# Nanobody variants against the HTH domain of SdrP

A proline in a short loop marks this site on the crp-type helix-turn-helix domain of SdrP, a transcriptional regulator from Thermus thermophilus. The neighboring helices mix glutamates with alanines and leucines.

Target sequence: QRLKNRMAAALLELSETPLAHEEEGKVVLKATHDELAAAVGSVRETVTKVIGELAREGYIRSGYGKIQLLDLK

Starting nanobody (VHH), 119 residues: EVQLLESGGGEVQPGGSLRLSCAASGFTLDRHVMSWYRQAPGKQREWVSVIAPRGFTYYAESVKGRFTISRDNAKNTLYLQMSSLRAEDTAVYYCAKDRSLIRGSKAYWGQGTLVTVKP

In silico complex, binder last:
């Protein structure tokens, strides 16, 4: 729960960096799970689970080293 | 009004070092994504480095290991420490309050500071 909130905040912050670009009108973040783990102070395996939770909840779409931001406010 | 003023540029020999400074006013620097860009004569402006509010830093491959971005929040100032400089690093360097794709805001740029690495 706390890590999920930190991950959401980190994704929003990273979306304002050159790791993010626009594809077909959507914001796409080029980041590996290892890079995301470093950003939130966690390990890759835990980040993978949290990313899966966010995807199931409809906030992001994940795949192939990319994270598409769907509705993060 | 957002204002960014770069300084610290100059001439340097290959292998030398310079520290660029960017004084920010009109906003609190450490609450925003801040970047350095550069533009060599006749080339497109290219991104060099970024620092995010939470302290995440990232570098273009061409400068990784040679350049370090940092900030001094008390002085509201962004820095770029450049070392092992090469002729291809010759460019006007710009400080930027970077754009936000999510909010749709545009980048704000400084006037630039010239770095010349002698051949």
């Amino acid at each position: 729960q706390r890590l999920k909130n930190r991950m959401a905040a980190a994704l929003l912050e990273l979306s304002e960096t050159p790791l993010a670009h626009e594809e077909e009108g959507k914001v796409v973040l080029k980041a590996t799970h290892d890079e995301l783990a470093a950003a939130v102070g966690s390990v890759r395996e835990t980040v993978t689970k949290v990313i899966g939770e966010l995807a199931r909840e409809g906030y992001i779409r994940s795949g192939y080293g990319k994270i598409q931001l769907l509705d993060l406010k | 009004e957002v204002q960014l003023l770069e300084s610290g540029g100059g001439e340097v020999q290959p292998g030398g070092s310079l520290r660029l400074s960017c004084a920010a006013s009109g906003f609190t620097l450490d609450r925003h994504v801040m970047s350095w860009y550069r533009q060599a004569p006749g080339k497109q402006r290219e991104w060099v480095s970024v620092i995010a509010p939470r302290g995440f830093t990232y570098y273009a491959e061409s400068v990784k290991g040679r350049f370090t971005i940092s900030r001094d929040n008390a002085k509201n100032t962004l820095y770029l420490q450049m070392s092992s400089l090469r002729a291809e690093d010759t460019a006007v360097y710009y400080c930027a309050k970077d754009r936000s794709l999510i909010r749709g805001s545009k980048a704000y740029w400084g006037q630039g500071t010239l770095v010349t690495v002698k051949p």

All structures and binding outcomes here are computed, not measured. Each design is compared with the template, the best sequence so far, initially the starting nanobody. Replacements are always in the binder, and numbering is sequential along each chain, not by an antibody scheme.

## 1. Arg54→Gly + Tyr58→Phe

Both residues lie in CDR2, and their contacts are unknown because the template cannot be placed reliably on the target. The pair is predicted to be neutral for binding. The variant's placement is also uncertain, and the template stays.

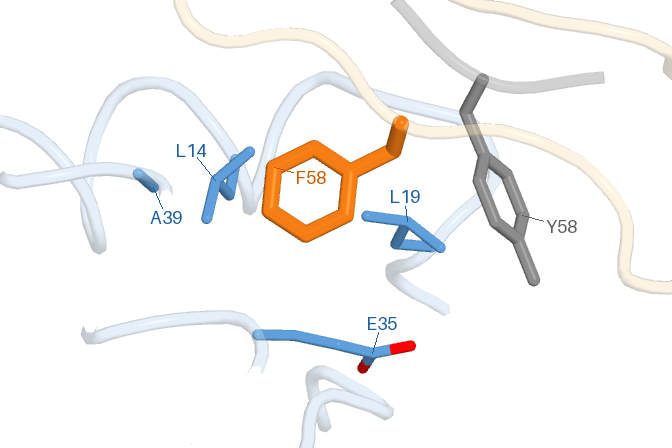
Tyr58→Phe is shown with the old side chain gray, the new one orange, and target Leu14, Leu19, Glu35 and Ala39 blue. Throughout, dashed lines are the polar contacts of just the one model drawn; the description keeps to bonds found in a majority of the models.

## 2. Val50→Asp

Val50, in CDR2, has no assignable partner. Against the template, the aspartate variant is predicted to bind more weakly. No dependable structure emerges, but a charge may be costly at this hydrophobic position.

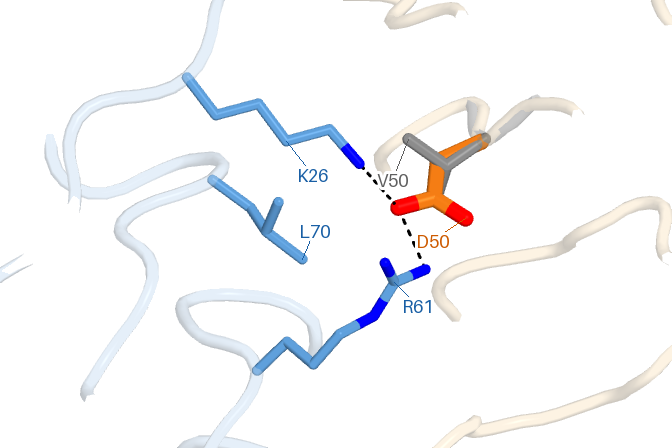
Val50→Asp appears with target Lys26, Arg61 and Leu70, the old binder overlaid on the new pose.

## 3. Val33→Pro + Arg99→Gly

These replacements stiffen CDR1 and remove a CDR3 charge, at positions with undefined contacts. In the modelled complex, the change is affinity-neutral. The binding mode remains unresolved, and neither replacement is kept.

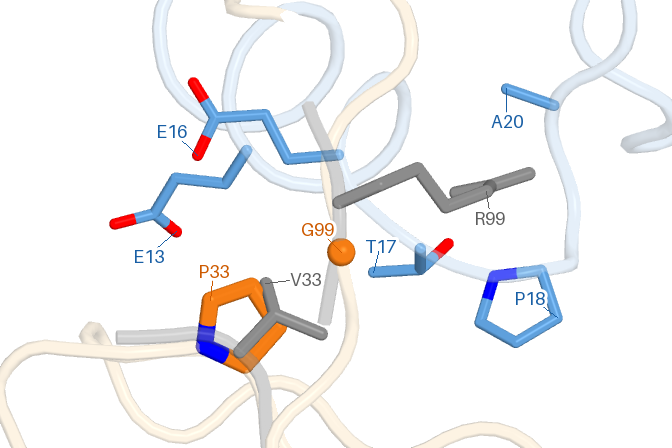
Val33→Pro + Arg99→Gly is shown with target Glu13, Glu16, Thr17 and Pro18.

## 4. Ser100→Asn + Leu101→Met

These CDR3 neighbors have no established contacts. Of template and variant, the better predicted binder is the template. Without a reliable pose, the loss is unexplained.

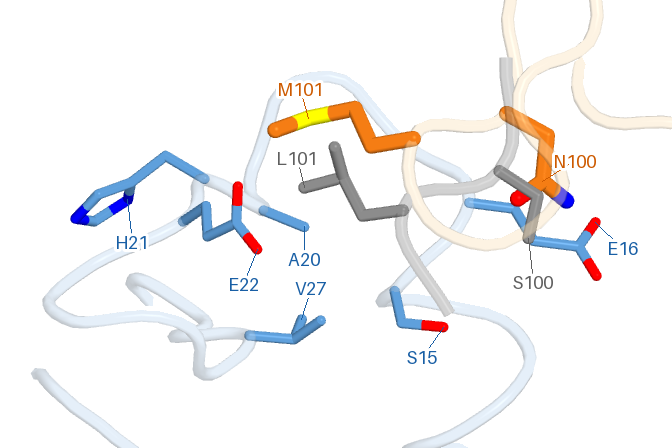
Ser100→Asn + Leu101→Met appears with target Ser15, Glu16 and Ala20.

## 5. Arg54→Tyr + Leu101→Gln

A CDR2 charge becomes aromatic and a CDR3 leucine becomes polar, with the original partners unknown. The computed effect is to reduce binding. The pose stays uncertain, and neither replacement can be singled out.

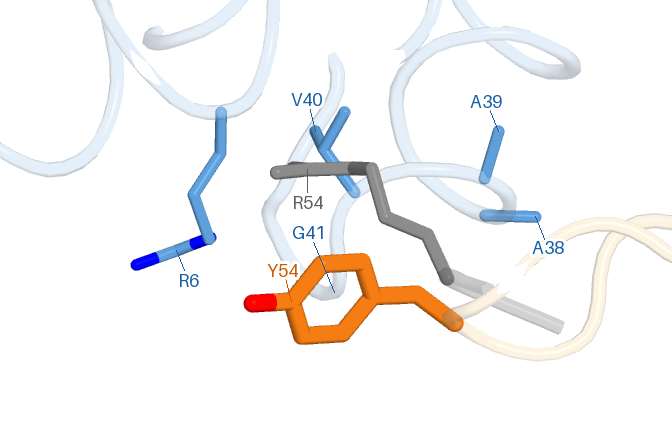
Arg54→Tyr is shown with target Arg6, Ala39 and Val40, the old binder overlaid on the new pose.

## 6. Pro53→Tyr + Ile102→Gly

Neither Pro53 in CDR2 nor Ile102 in CDR3 has defined contacts. The pair is predicted to be unfavorable for binding. Both replacements could loosen their loops, though no trustworthy structure supports this.

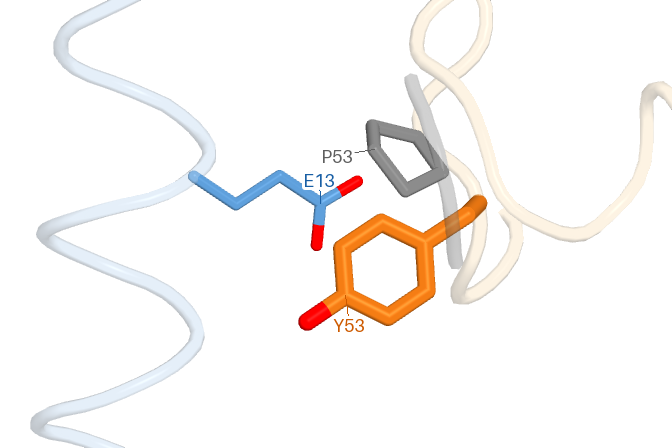
Pro53→Tyr appears with target Glu13.

## 7. Pro53→His + Asp98→Val

The same proline changes alongside a CDR3 aspartate, whose partners are also unknown. Predicted binding is slightly weaker than the template's. The placement is too doubtful to suggest why.

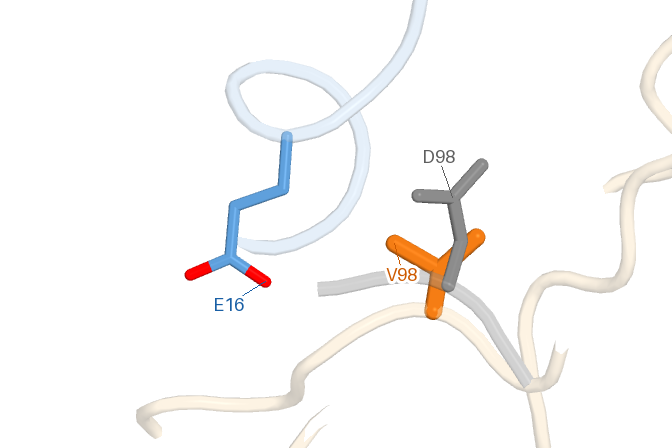
Asp98→Val is shown with target Glu16, the old binder overlaid on the new pose.

## 8. Ala52→Lys + Leu101→Asn

Two nonpolar residues with unassigned contacts, in CDR2 and CDR3, become charged and polar respectively. The change is modelled as affinity-reducing. No settled interface accounts for it.

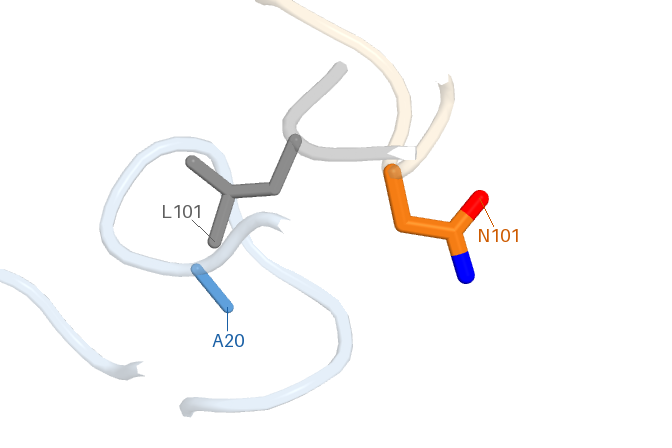
Leu101→Asn appears with target Ala20, the old binder overlaid on the new pose.

## 9. Val33→Tyr + Ala52→Phe

Aromatic rings replace small CDR1 and CDR2 side chains whose partners are undetermined. Of the two sequences, the template is expected to bind better. Crowding is plausible, but the geometry remains unreliable.

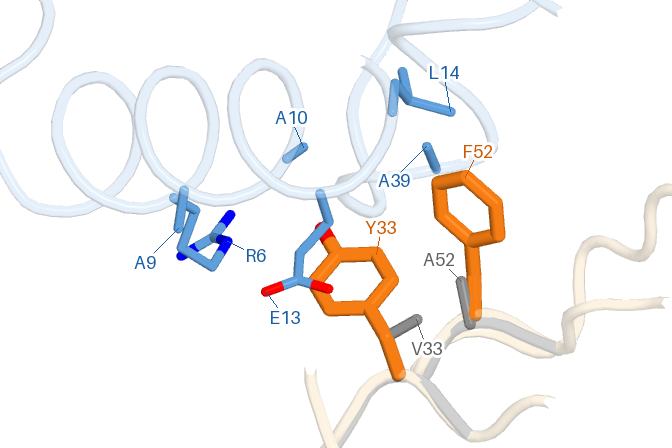
Val33→Tyr + Ala52→Phe is shown with target Ala10, Glu13 and Leu14, the old binder overlaid on the new pose.

## 10. Arg54→Gly

Arg54, still without defined contacts, now changes alone. The replacement reduces predicted binding and leaves the pose unresolved. Since design 1 is neutral, its Tyr58→Phe may offset this loss.

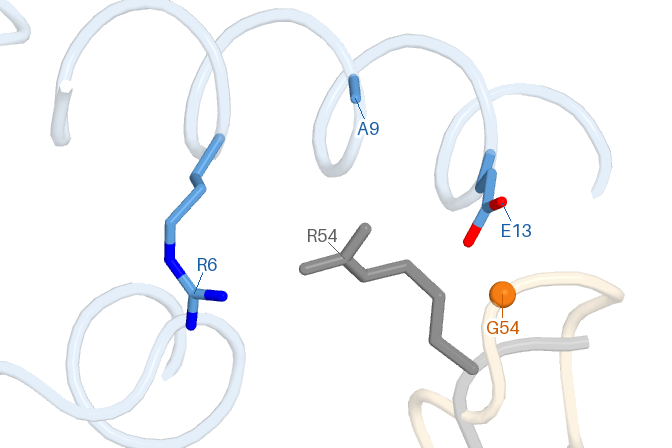
Arg54→Gly appears with target Arg6, Ala9 and Glu13.

## 11. Arg54→Gly + Arg99→Gly

CDR2 and CDR3 each lose an arginine with no known partner. The pair is computed to be unfavorable for binding. There is no firm pose, but the result agrees with that of Arg54→Gly alone.

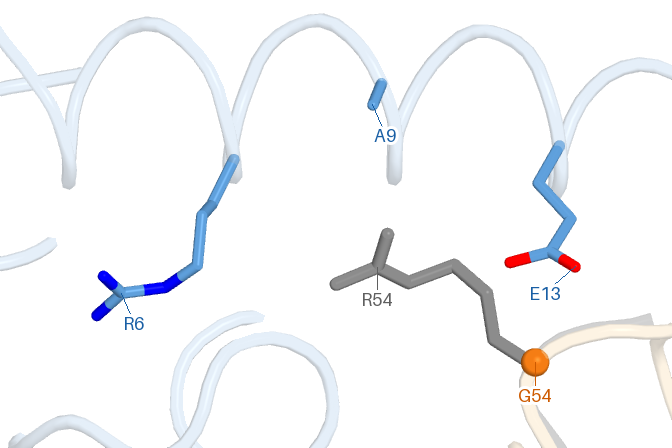
Arg54→Gly is shown with target Arg6, Ala9 and Glu13.

## 12. Ala52→Thr + Ile102→Ser

Hydroxyl-bearing side chains replace two nonpolar ones in CDR2 and CDR3, neither with established contacts. Against the template, predicted binding is stronger, and this design becomes the template.

The nanobody now adopts a well-defined pose. Thr52 packs against target Glu13 and hydrogen-bonds to it, while Ser102 makes side-chain and backbone hydrogen bonds to target Glu16. Small hydroxyl donors probably suit these carboxylates, although the two contributions cannot be separated.

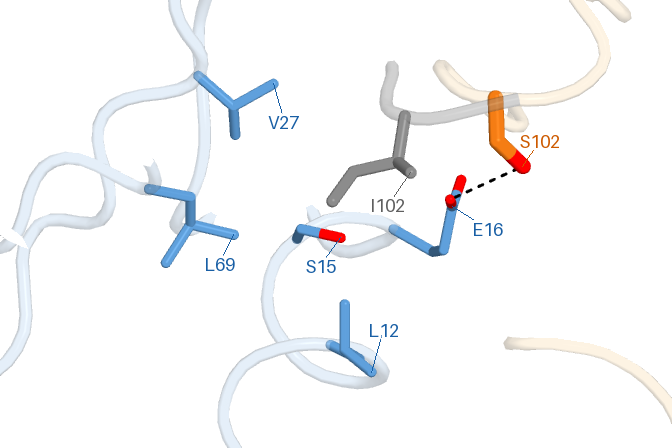
Ile102→Ser appears with target Leu12, Ser15, Glu16 and Val27.

## 13. Ser35→Tyr + Phe56→Tyr

Ser35 in CDR1 grazes target Pro18, and Phe56 in CDR2 rests against target Ala39. For the modelled complex, the change is strongly affinity-reducing.

The defined pose is lost. A ring at position 35 may crowd the target proline, or the added hydroxyl at 56 may fit poorly against a nonpolar surface.

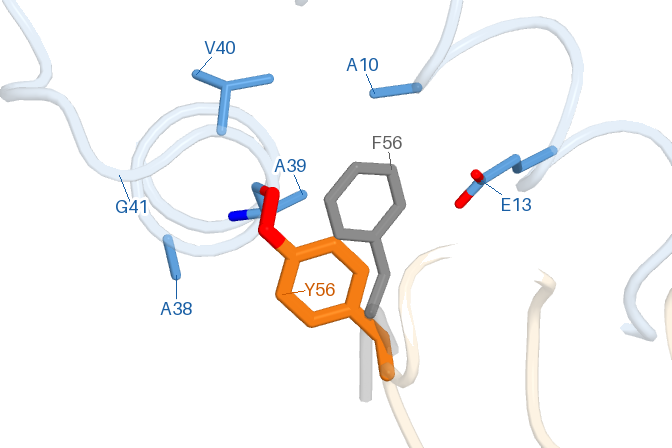
Phe56→Tyr is shown with target Ala10, Glu13, Ala39 and Val40.

## 14. Tyr58→Phe + Leu101→Pro

Tyr58 lies against target Leu14 and Leu19. Leu101 touches target Ala20 and makes a backbone hydrogen bond to target Glu16. Of template and variant, the better predicted binder is the variant, which is carried forward.

Phe58 keeps both leucines and adds target Glu35 and Ala39, while Pro101 packs against target Glu16 without the hydrogen bond. Binder Phe56 gains contact with target Glu13. The gain comes despite binder Arg99 losing hydrogen bonds to the target backbone, binder Val50 leaving target Pro18, and binder Glu61 approaching the like-charged target Glu35. A ring without a hydroxyl probably suits this largely nonpolar patch, as designs 1 and 10 suggest, but proline may also help by stiffening CDR3.

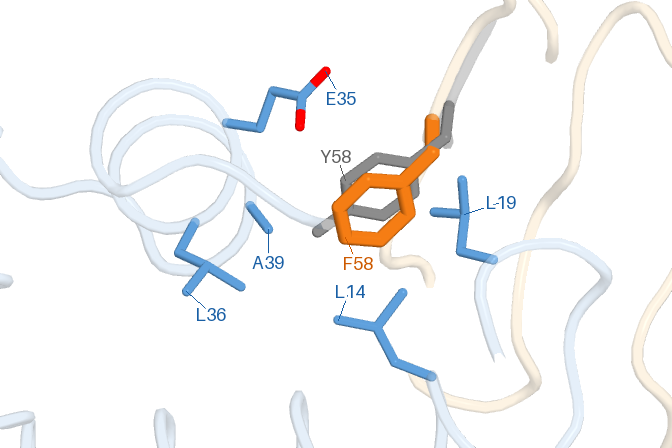
Tyr58→Phe appears with target Leu14, Leu19, Glu35 and Ala39.

## 15. Val33→Ala

Val33 in CDR1 packs against target Glu16 and Thr17. Shortening it improves predicted binding, and the variant becomes the template.

Ala33 only brushes those residues, and the backbone hydrogen bond from binder Ser102 to target Glu16 appears again. The smaller side chain may give that glutamate room to settle against CDR3.

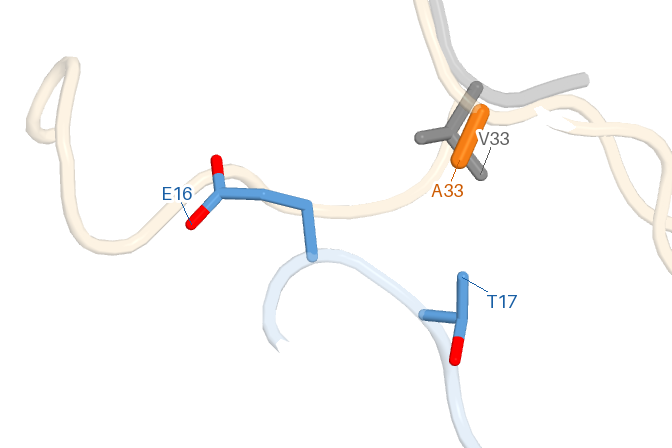
Val33→Ala is shown with target Glu16 and Thr17.

## 16. Arg54→Leu + Phe58→Ile

Arg54 contacts target Ala9 and Glu13, with a backbone hydrogen bond to the latter. Phe58 covers target Leu14, Leu19, Glu35 and Ala39. The pair is predicted to be neutral for binding, so the template stays.

Leu54 keeps both interactions with target Glu13, and Ile58 keeps all its partners except target Ala39. Binder Phe56 picks up target Ala9, while binder Lys64 and Pro101 lose some packing. Position 54 may not need a charge, and the earlier cost of glycine could reflect lost packing or added flexibility.

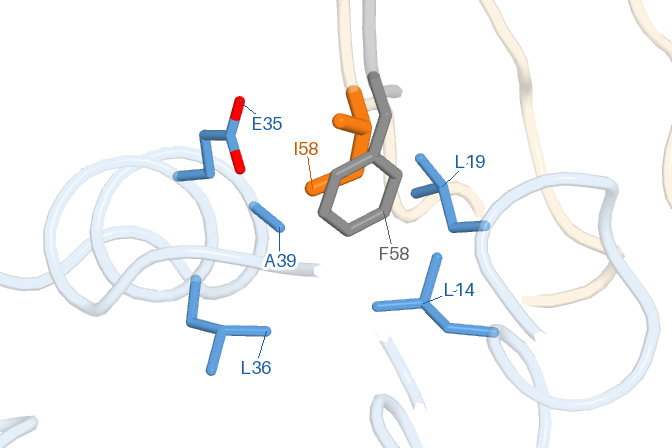
Phe58→Ile appears with target Leu14, Leu19, Glu35 and Ala39.

## 17. Thr52→Leu + Phe58→Leu

Thr52 hydrogen-bonds to target Glu13, and Phe58 occupies the patch around target Leu14 and Leu19. Compared with the template, predicted binding is far weaker.

Leu52 touches target Glu13 and Leu14 but lacks the hydrogen bond, whereas Leu58 retains the ring's partners. Binder Trp47, Val50 and Phe56 lose contact with target Pro18, Thr17 and Ala10, respectively. Extra bulk and the missing hydroxyl at 52 are the likelier cause, though that replacement is not tested alone.

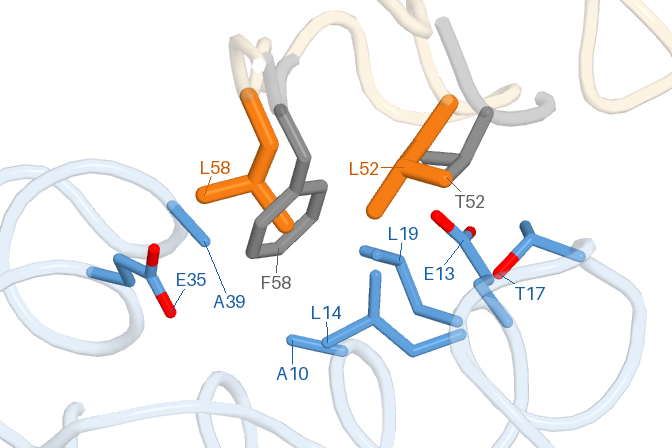
Thr52→Leu + Phe58→Leu is shown with target Glu13, Leu14, Leu19 and Ala39.

## 18. Ala33→Tyr + Ser100→Arg

Ala33 lightly contacts target Glu16 and Thr17, and Ser100 hydrogen-bonds to the same glutamate. The change is modelled as slightly affinity-reducing.

Tyr33 packs against target Glu13 and Glu16, and Arg100 forms a salt bridge with the latter. Binder Phe56 shifts from target Ala39 to Ala9 and binder Pro101 reaches target Pro18, but binder Pro53 and Phe58 lose target Glu13 and Leu19, respectively. Accommodating the larger side chains seems to cost a little more than the new contacts return.

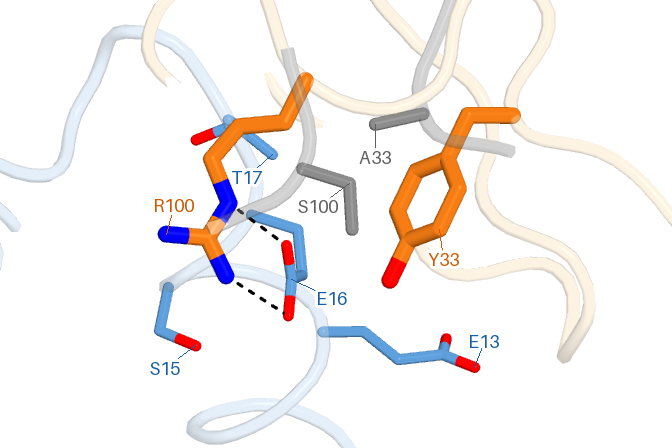
Ala33→Tyr + Ser100→Arg appears with target Glu13, Ser15, Glu16 and Thr17.

## 19. Ser102→Tyr

Ser102 holds target Glu16 through side-chain and backbone hydrogen bonds. Of the two sequences, the template is by far the better predicted binder.

Tyr102 instead hydrogen-bonds to the backbone of target Ser15 and lies against target Ser15, Ala20 and Val27. Binder Ser100 also loses its hydrogen bond to target Glu16, and binder Asp98 and Lys64 lose packing against target Pro18 and Glu35. New packing elsewhere apparently cannot replace the polar network around target Glu16.

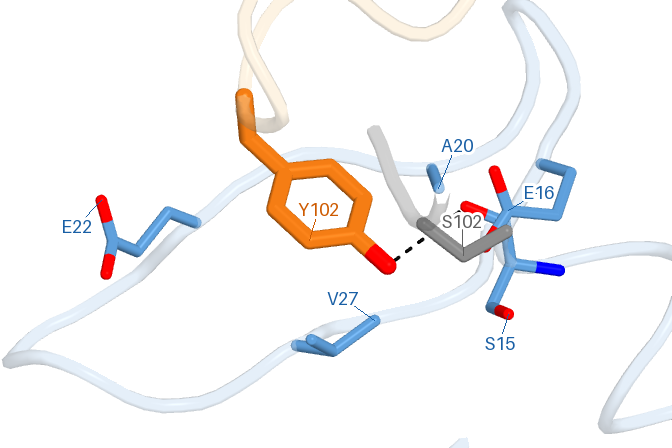
Ser102→Tyr is shown with target Ser15, Glu16, Ala20 and Val27, the old binder overlaid on the new pose.

## The best design and what the target favors

Design 15 is the best overall, with far stronger predicted binding than the starting nanobody. It carries Val33→Ala + Ala52→Thr + Tyr58→Phe + Leu101→Pro + Ile102→Ser, and its interface is modelled with confidence.

Final sequence: EVQLLESGGGEVQPGGSLRLSCAASGFTLDRHAMSWYRQAPGKQREWVSVITPRGFTFYAESVKGRFTISRDNAKNTLYLQMSSLRAEDTAVYYCAKDRSPSRGSKAYWGQGTLVTVKP

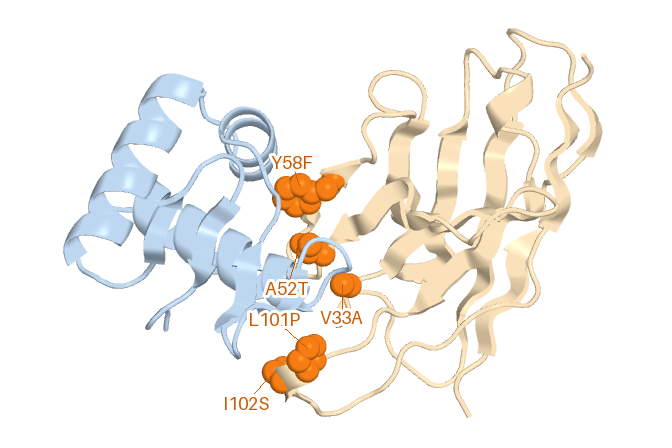
The final complex shows the target in pale blue, the binder in pale orange, and side chains that differ from the start as orange spheres.

The predictions favor small hydrogen-bond donors facing two target glutamates. Binder Thr52 engages target Glu13, supported by binder Pro53 and the backbone at position 54. Binder Ser100 and Ser102 engage target Glu16, with Pro101 packed between them, and alanine is preferred to valine at nearby binder position 33.

The rest of the site mainly favors hydrophobic side chains. Binder Phe58 covers target Leu14, Leu19 and Ala39, and binder Phe56 meets target Ala10, Ala39 and Val40. The binder's framework residues Tyr37 and Trp47 pack against target Pro18, and its Lys64 adds a salt bridge to target Glu35.

The predictions argue most directly against tyrosine at binder position 102 and glycine at 54, and also against aspartate at 50. Paired replacements further suggest avoiding large side chains at 52 and tyrosines at 35 and 56 together. Around target Glu13 and Glu16, keeping compact hydrogen bonds is favored over adding bulk.